Minibinder designs against Ipomoea histidine-containing phosphotransfer protein 2-like

Target sequence: MADEHAQQIANLRQSFFDQQLLNEKFFRTEEIDIGLPGFLEDFYCTYFREAERLVVTLKLELHGPPFDVESIELYLHEFRSNTKSAGAVKVLTQIGRCIECSSALDFAGCLACLEEASTEMKYLKRQLKNYFRLIRQGPPTVIDDCPDFGDESSSEE

Starting binder: MTFSEKLQRIIDDYRRALRRTGGANADRNRFILKQRVFALVEESPLSDISEEDKRLVQRIGRS

Co-folded model of the target and the binder:
Amino acid sequence: MADEHAQQIANLRQSFFDQQLLNEKFFRTEEIDIGLPGFLEDFYCTYFREAERLVVTLKLELHGPPFDVESIELYLHEFRSNTKSAGAVKVLTQIGRCIECSSALDFAGCLACLEEASTEMKYLKRQLKNYFRLIRQGPPTVIDDCPDFGDESSSEE
Amino acid sequence: MTFSEKLQRIIDDYRRALRRTGGANADRNRFILKQRVFALVEESPLSDISEEDKRLVQRIGRS
Repeated sequence: MADEHAQQIANLRQSFFDQQLLNEKFFRTEEIDIGLPGFLEDFYCTYFREAERLVVTLKLELHGPPFDVESIELYLHEFRSNTKSAGAVKVLTQIGRCIECSSALDFAGCLACLEEASTEMKYLKRQLKNYFRLIRQGPPTVIDDCPDFGDESSSEE
Repeated sequence: MTFSEKLQRIIDDYRRALRRTGGANADRNRFILKQRVFALVEESPLSDISEEDKRLVQRIGRS
């Protein structure tokens, strides 16, 4: 039973790399989950909260005209930097396309790529939510304040 | 620089930013603090991090 839990966790970690959802920066996930319980969950919670804020802000800026190009590029580079730190490969790819579109003043294309980035981000968030829930079912940690990533079905439709 | 010295510099920069803005950008400043702490931990062997510093980085991450 304990061996099955550990194997389930290892399989899920491997799936993140096999699907190219996360890059090699997170080969340390097992080490950090043991040495700093809750730290990675806090990191990704912080990432997604800011990433979701940036997506909302960018969508508003891209709904123009007029287009505040300086602000759009500032927010895109922040989103890129944060996503690179998170190791979120597929999201990072779409942000790169957003930046290419913005540089060409193709704001419709930028918005389309931003929506793809958001789709990839929601998928990653769901997978990480499952991973951290699985981690919490294992041996007790010193940190139990694992915030919900805010990915929930709205009770209002 | 040691991990502790790098961490203290990050915290000092955060405190300075809070004083400069009077708390007007508190959420933004906290995000920057967390980002810098996460980056420091990512680049550091865990053996370089004292137990006291481990507790501090965890508290910052939850904040």

All structures and changes in binding described here were predicted by computation, not measured.

1. Once V41->L and K54->W were made in the starting binder, the first template (the best design so far), the predicted interaction was badly undermined. Binder V41 in helix 2 had rested against target L36 and F39, and K54 in helix 3 against L36. Larger side chains may have crowded that patch, but the design could not be docked reliably. Both mutations were dropped.

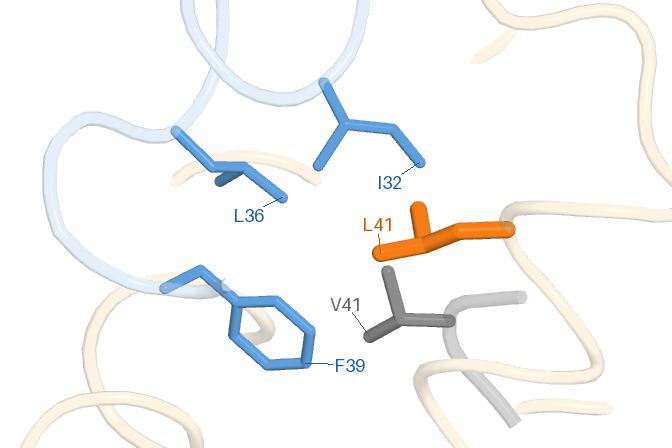
V41->L near target I32, L36 and F39, with the old side chain gray, the new one orange and target residues blue. Here and below, any dashes link polar atoms that lie close in one sampled model; the text follows the consensus of the predictions, so the two can differ.

2. Within the binder, R28->Y and Q58->L sharply decreased predicted affinity. Binder R28 in helix 2 had formed a salt bridge with target E78, while Q58 in helix 3 lay against target L36 and hydrogen-bonded to the P37 backbone. Tyrosine lacks the charge and leucine the polar group, though no dependable pose emerged to show which loss mattered. The template stayed.

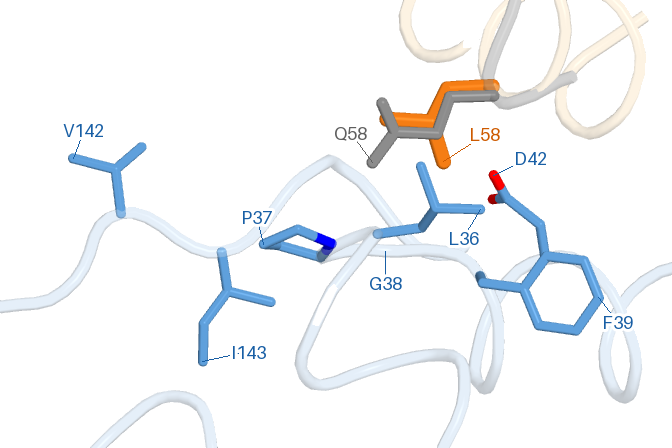
Q58->L with target L36, P37, G38 and F39.

3. With R28->Q and Q58->Y, the modelled complex seemed far more loosely bound. Both replacements can form hydrogen bonds, but glutamine cannot form a salt bridge with target E78, and tyrosine's hydroxyl sits differently from an amide. The binder's position was too uncertain to test either explanation, and neither mutation was kept.

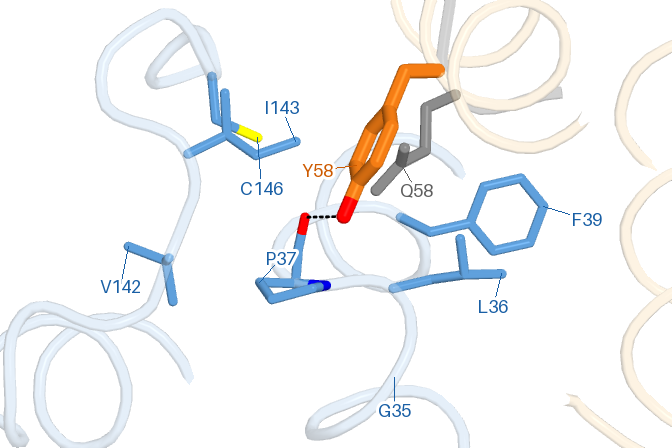
Q58->Y with target G35, L36, P37 and F39.

4. The design carrying Q58->M and R62->F was predicted to underperform the template by a wide margin. Binder R62, at the end of helix 3, had touched target I143, so phenylalanine was chemically plausible there. Methionine, however, cannot replace the amide's hydrogen bond to the target P37 backbone. No trustworthy complex formed, and the pair was discarded.

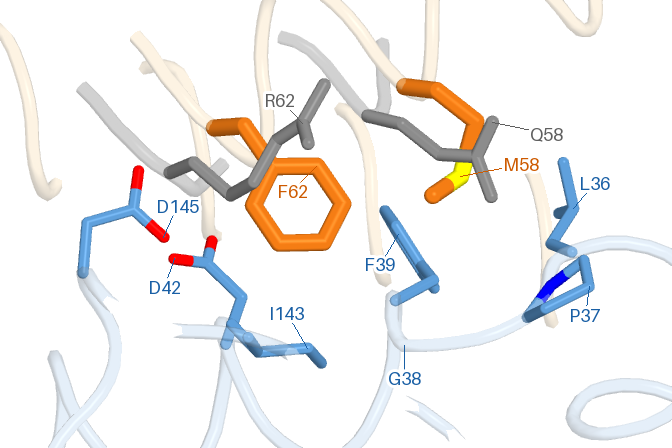
Q58->M and R62->F with target L36, P37, D42 and I143.

5. D27->E and F38->L, both in helix 2, yielded a binder predicted to grip the target more firmly. Binder L38 kept the phenylalanine's contacts with target F39 and F43. Binder F31 gained target F43 and Y47, and Q35 reached target S85, although V41 lost target F39. Binder E27, where aspartate had made no steady contact, sat near the like-charged target E50. The smaller leucine perhaps let its neighbours settle closer, but neither mutation was tested alone. This became the template.

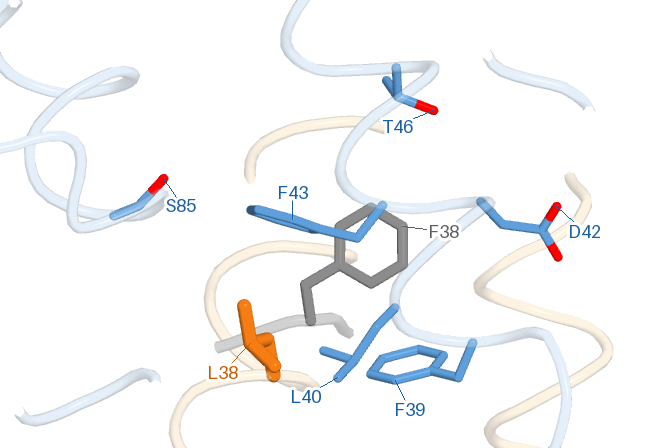
F38->L with target F39, F43, T46 and S85.

6. When R28->H and F31->I were made, predicted binding went down steeply. Binder R28 had been touching target E78, and the F31 ring in helix 2 had spanned target F43, T46, Y47, E50 and N82. A shorter, branched isoleucine probably could not cover that surface, though the model offered no credible arrangement to inspect. The template was unchanged.

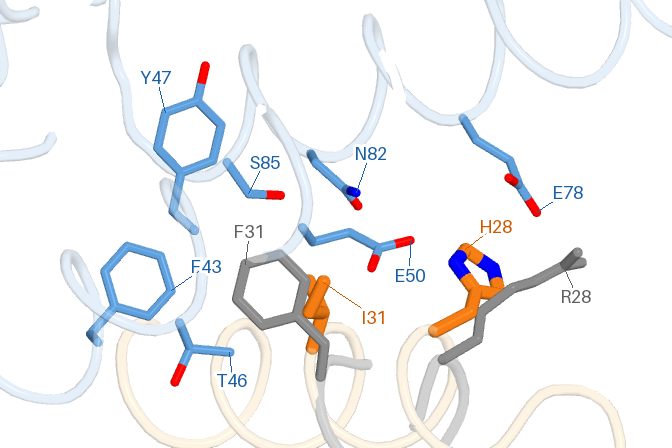
F31->I and R28->H with target F43, T46, Y47, E50, E78 and N82.

7. Once S44->T and V57->F were made, the computed interaction was greatly weakened. Binder T44, in the loop after helix 2, retained the backbone hydrogen bond with target R28. In helix 3, binder V57 had touched target L36 and F39, whereas F57 reached T29, I32, D33 and F39. The binder shifted, with K34 trading target T46 for F39 and D42, and V41 losing target L36. The ring may have found room only by displacing the binder, and the design was set aside.

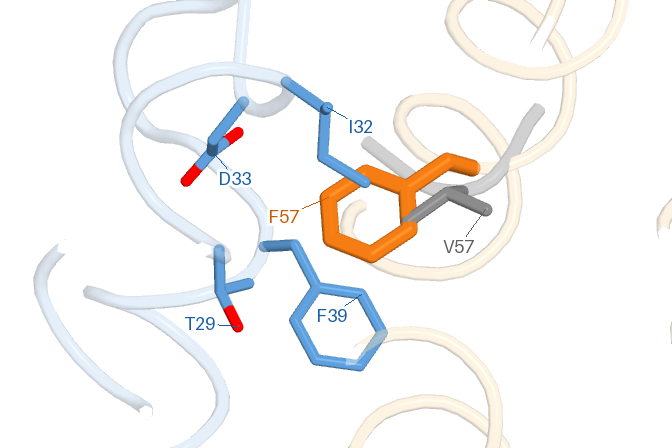
V57->F with target T29, I32, D33 and F39, the old binder laid onto the new pose.

8. The F31->H and E42->L mutations in helix 2 greatly reduced predicted affinity. Binder H31 hydrogen-bonded to target E50 and touched T46 and R49, but lacked phenylalanine's contacts with F43, Y47 and N82. Binder L42 met target F39, F43 and S85, where E42 had made a backbone hydrogen bond with target R28. The pose moved and binder K34 lost target T46. New salt bridges from binder E27 and R28 apparently did not compensate, so the template stood.

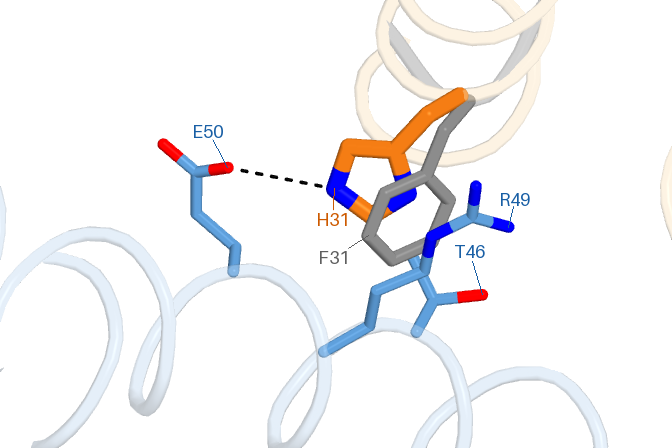
F31->H with target T46, R49 and E50, the old binder laid onto the new pose.

9. With R28->H and L38->F, the modelled complex seemed more tightly bound. Binder H28 left target E78 and only grazed E50 and R53. The restored F38 touched target D42 and T46 as well as F39 and F43. As the binder shifted, its V41 regained target F39, E42 met target I32, L46 met target G35, and E27 moved clear of target E50, while F31 gave up target F43 and Y47.  The gain plausibly came from this new seating rather than from histidine's own contacts. This became the template, carrying E27 and H28.

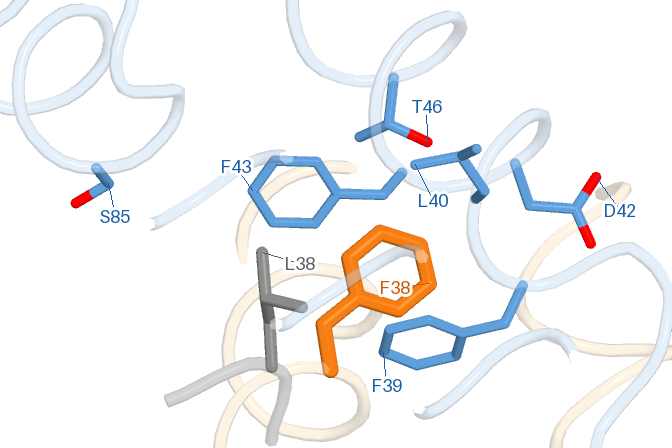
L38->F with target F39, D42, F43 and T46.

10. The design carrying K34->Y and Q58->L fell far below the template in predicted binding. Binder K34 in helix 2 had leaned on target T46, close to the like-charged R49. Tyrosine would remove that repulsion, but adds bulk, and L58 again lacked a group to bond with the target P37 backbone. The docking was too uncertain to apportion blame, and both were dropped.

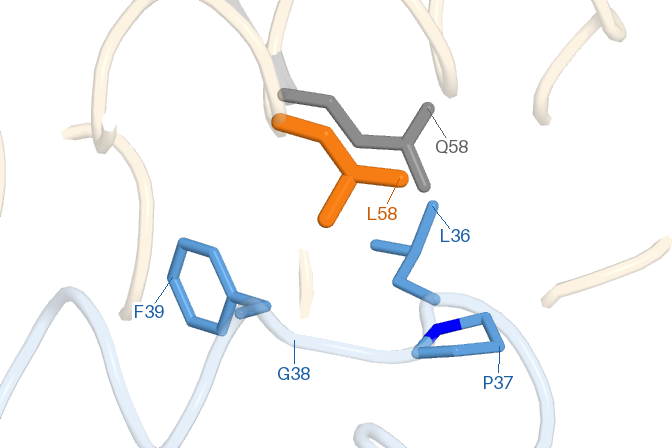
Q58->L with target L36, P37, G38 and F39.

11. Q58->R and G61->I yielded a binder expected to hold the target much less firmly. Binder R58 only brushed target L36 and P37, losing glutamine's backbone bond. Binder G61 in helix 3 had been in faint contact with target D42 and T46, while I61 pressed against F39 and D42. The lost bond, or a greasy side chain beside a carboxylate, could have been costly. Neither mutation went forward.

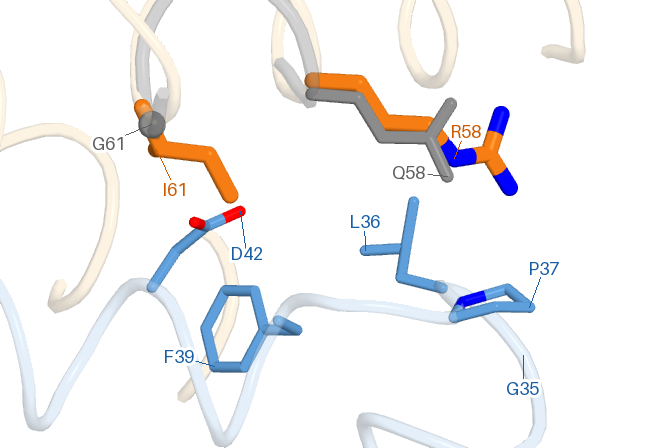
Q58->R and G61->I with target L36, P37, F39 and D42.

12. Making E42->M and Q58->Y sent predicted binding far down. Binder E42 had formed a salt bridge with target K25 while touching I32 and F39. M42 kept those two neighbours and added T29 and F43, but could not pair with the lysine. Binder Y58 preserved both the target L36 contact and the bond to the P37 backbone. That made the lost salt bridge a reasonable suspect, although the pose also moved. The template was retained.

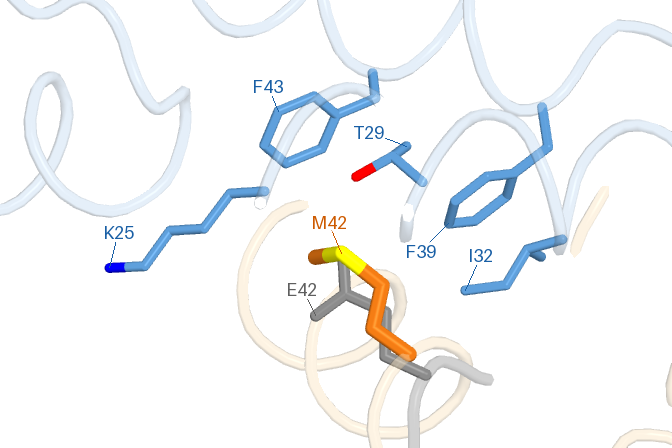
E42->M with target K25, T29, I32, F39 and F43.

13. Once Y14->F and H28->R were made, the predicted interaction was severely undermined. Binder position 14, in helix 1, made no steady target contact with either residue. Binder R28 recovered its salt bridge with target E78, and backbone bonds from binder V41, E42 and S44 to target R28 returned. Meanwhile binder F38 lost target T46, E42 lost target I32, and L46 lost target G35. Arginine seemed to draw the binder back toward its earlier seating, though an effect of Y14->F could not be excluded. Both were rejected.

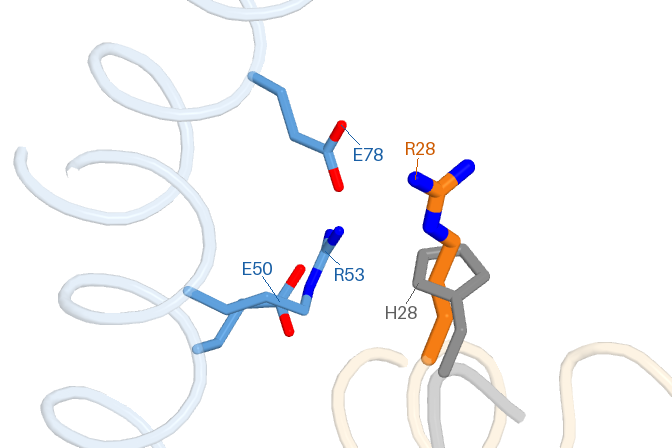
H28->R with target E50, R53 and E78.

14. In the binder, F38->Y and R62->A cut predicted affinity drastically. Binder F38 had nestled among target F39, D42, F43 and T46, where an added hydroxyl might be hard to accommodate. Alanine also removed the salt bridge that binder R62 now made with target D42. Either could have hurt, and no reliable pose was available to distinguish them. The template stayed.

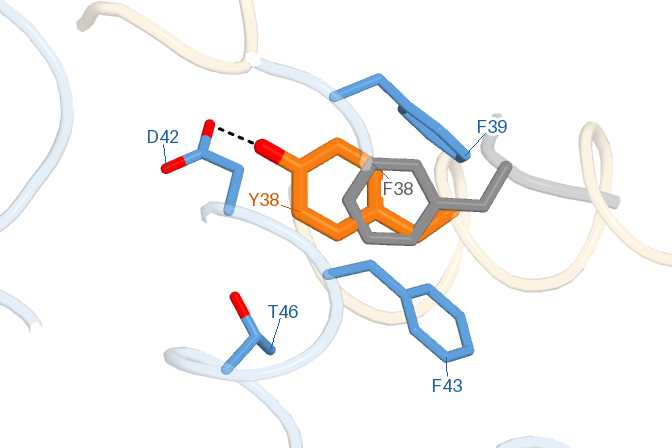
F38->Y with target F39, D42, F43 and T46.

15. With K54->Q and R62->K, the computed complex seemed much looser. Binder Q54 still touched target L36, but K62 scarcely reached target D42, where arginine had made a salt bridge. The binder shifted, its F38 losing target D42 and T46 and its L46 losing target G35. Positive charge alone apparently did not replace arginine's longer reach and forked head. Neither mutation was kept.

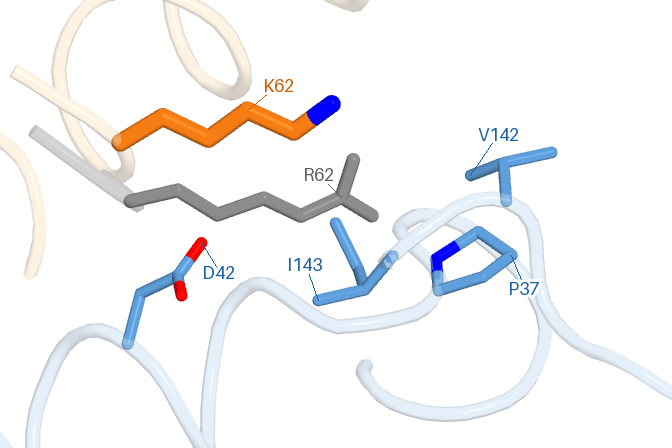
R62->K with target P37, D42, V142 and I143.

16. The design carrying V41->K and V57->I was predicted to bind far more weakly than the template. Binder V41 had sat against target L36 and F39, and V57 had just skimmed L36. Putting a charge into that hydrophobic patch seemed the likelier problem, but the new contacts could not be modelled with confidence. Both were discarded.

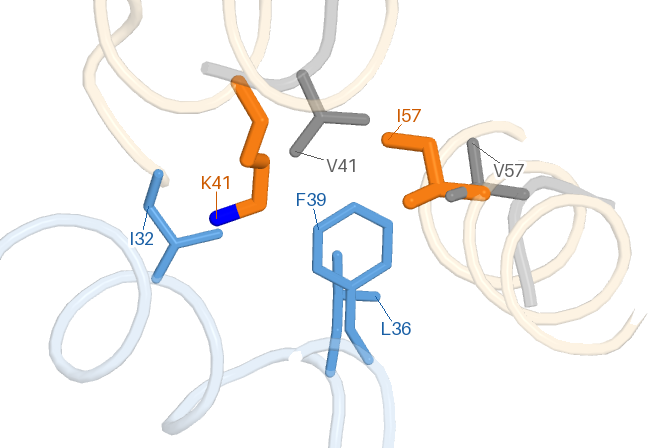
V41->K and V57->I with target I32, L36 and F39.

17. L46->N and Q58->W yielded a binder with a much weaker predicted grip. Binder L46, in the loop between helices 2 and 3, had covered target G35. Asparagine offers less nonpolar surface there, and tryptophan is far bulkier than the glutamine beside target L36 and P37. No convincing placement was found, leaving the cause open and the template unchanged.

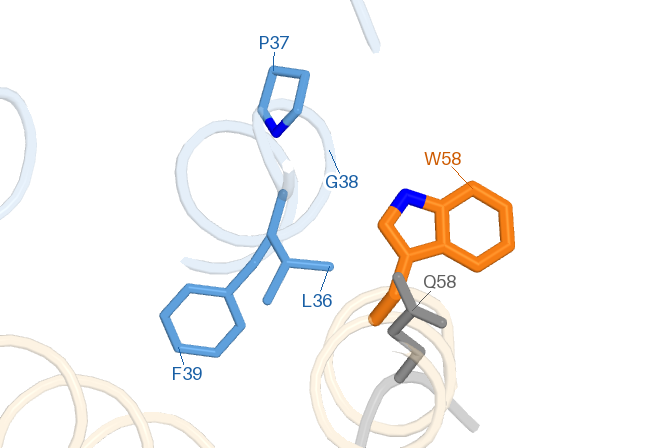
Q58->W with target L36, P37, G38 and F39.

18. When F31->Y and L46->K were made, predicted binding dropped heavily. Binder F31 had lain across target T46, E50 and N82, and L46 against target G35. Both replacements put polar groups where nonpolar side chains had served, which may have been unfavourable, but the complex was too ill-defined to say. They were not carried forward.

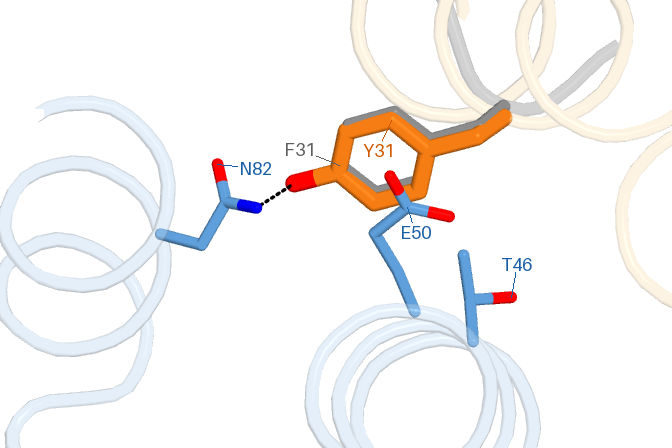
F31->Y with target T46, E50 and N82.

19. Once K54->R and G61->I were made, the modelled interaction was greatly weakened. Binder R54 touched target L36 just as lysine had, I61 again pressed against target F39 and D42, and binder R62 gained a hydrogen bond to the target P37 backbone. These contacts did not explain the loss. G61->I was shared with design 11, hinting that the position has little room to spare, and the template stood.

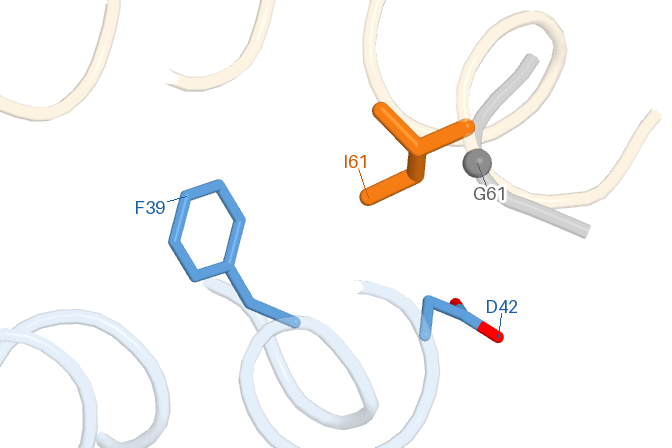
G61->I with target F39 and D42.

The best overall was design 9, which differed from the start only by D27->E and R28->H. It was predicted to bind far better than the starting binder, with a confidently modelled interface.

Final binder: MTFSEKLQRIIDDYRRALRRTGGANAEHNRFILKQRVFALVEESPLSDISEEDKRLVQRIGRS

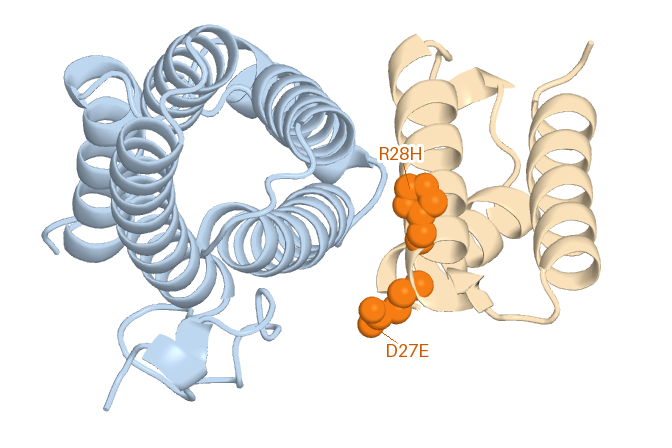
The whole final complex, with the target pale blue, the binder pale orange and side chains that differ from the start as orange spheres.

For this target, the predictions favor a nonpolar centre on binder helix 2: phenylalanine at 38 against target F39, D42, F43 and T46, phenylalanine at 31 across target T46, E50 and N82, and a small valine at 41 against target L36 and F39. Leucine also served at 38 in an earlier template. Binder L46 covers target G35, while the lysines at 34 and 54 rest on target T46 and L36 respectively.

Around that centre, they favor an acid at binder 42 for target K25, arginine at binder 62 for target D42, and glutamine at binder 58 for target L36 and the P37 backbone. Every design that replaced Q58 fared much worse. The best design also had glutamate at binder 27 and histidine at 28, despite giving up arginine's salt bridge with target E78.

The predictions argue against extra bulk at binder 41, 57 and 61, polar or charged replacements at 31, 38, 41 and 46, and gaining contacts at the expense of the binder's seating on target F39 and T46. Because the mutations always came in pairs, each single-position preference remains an inference.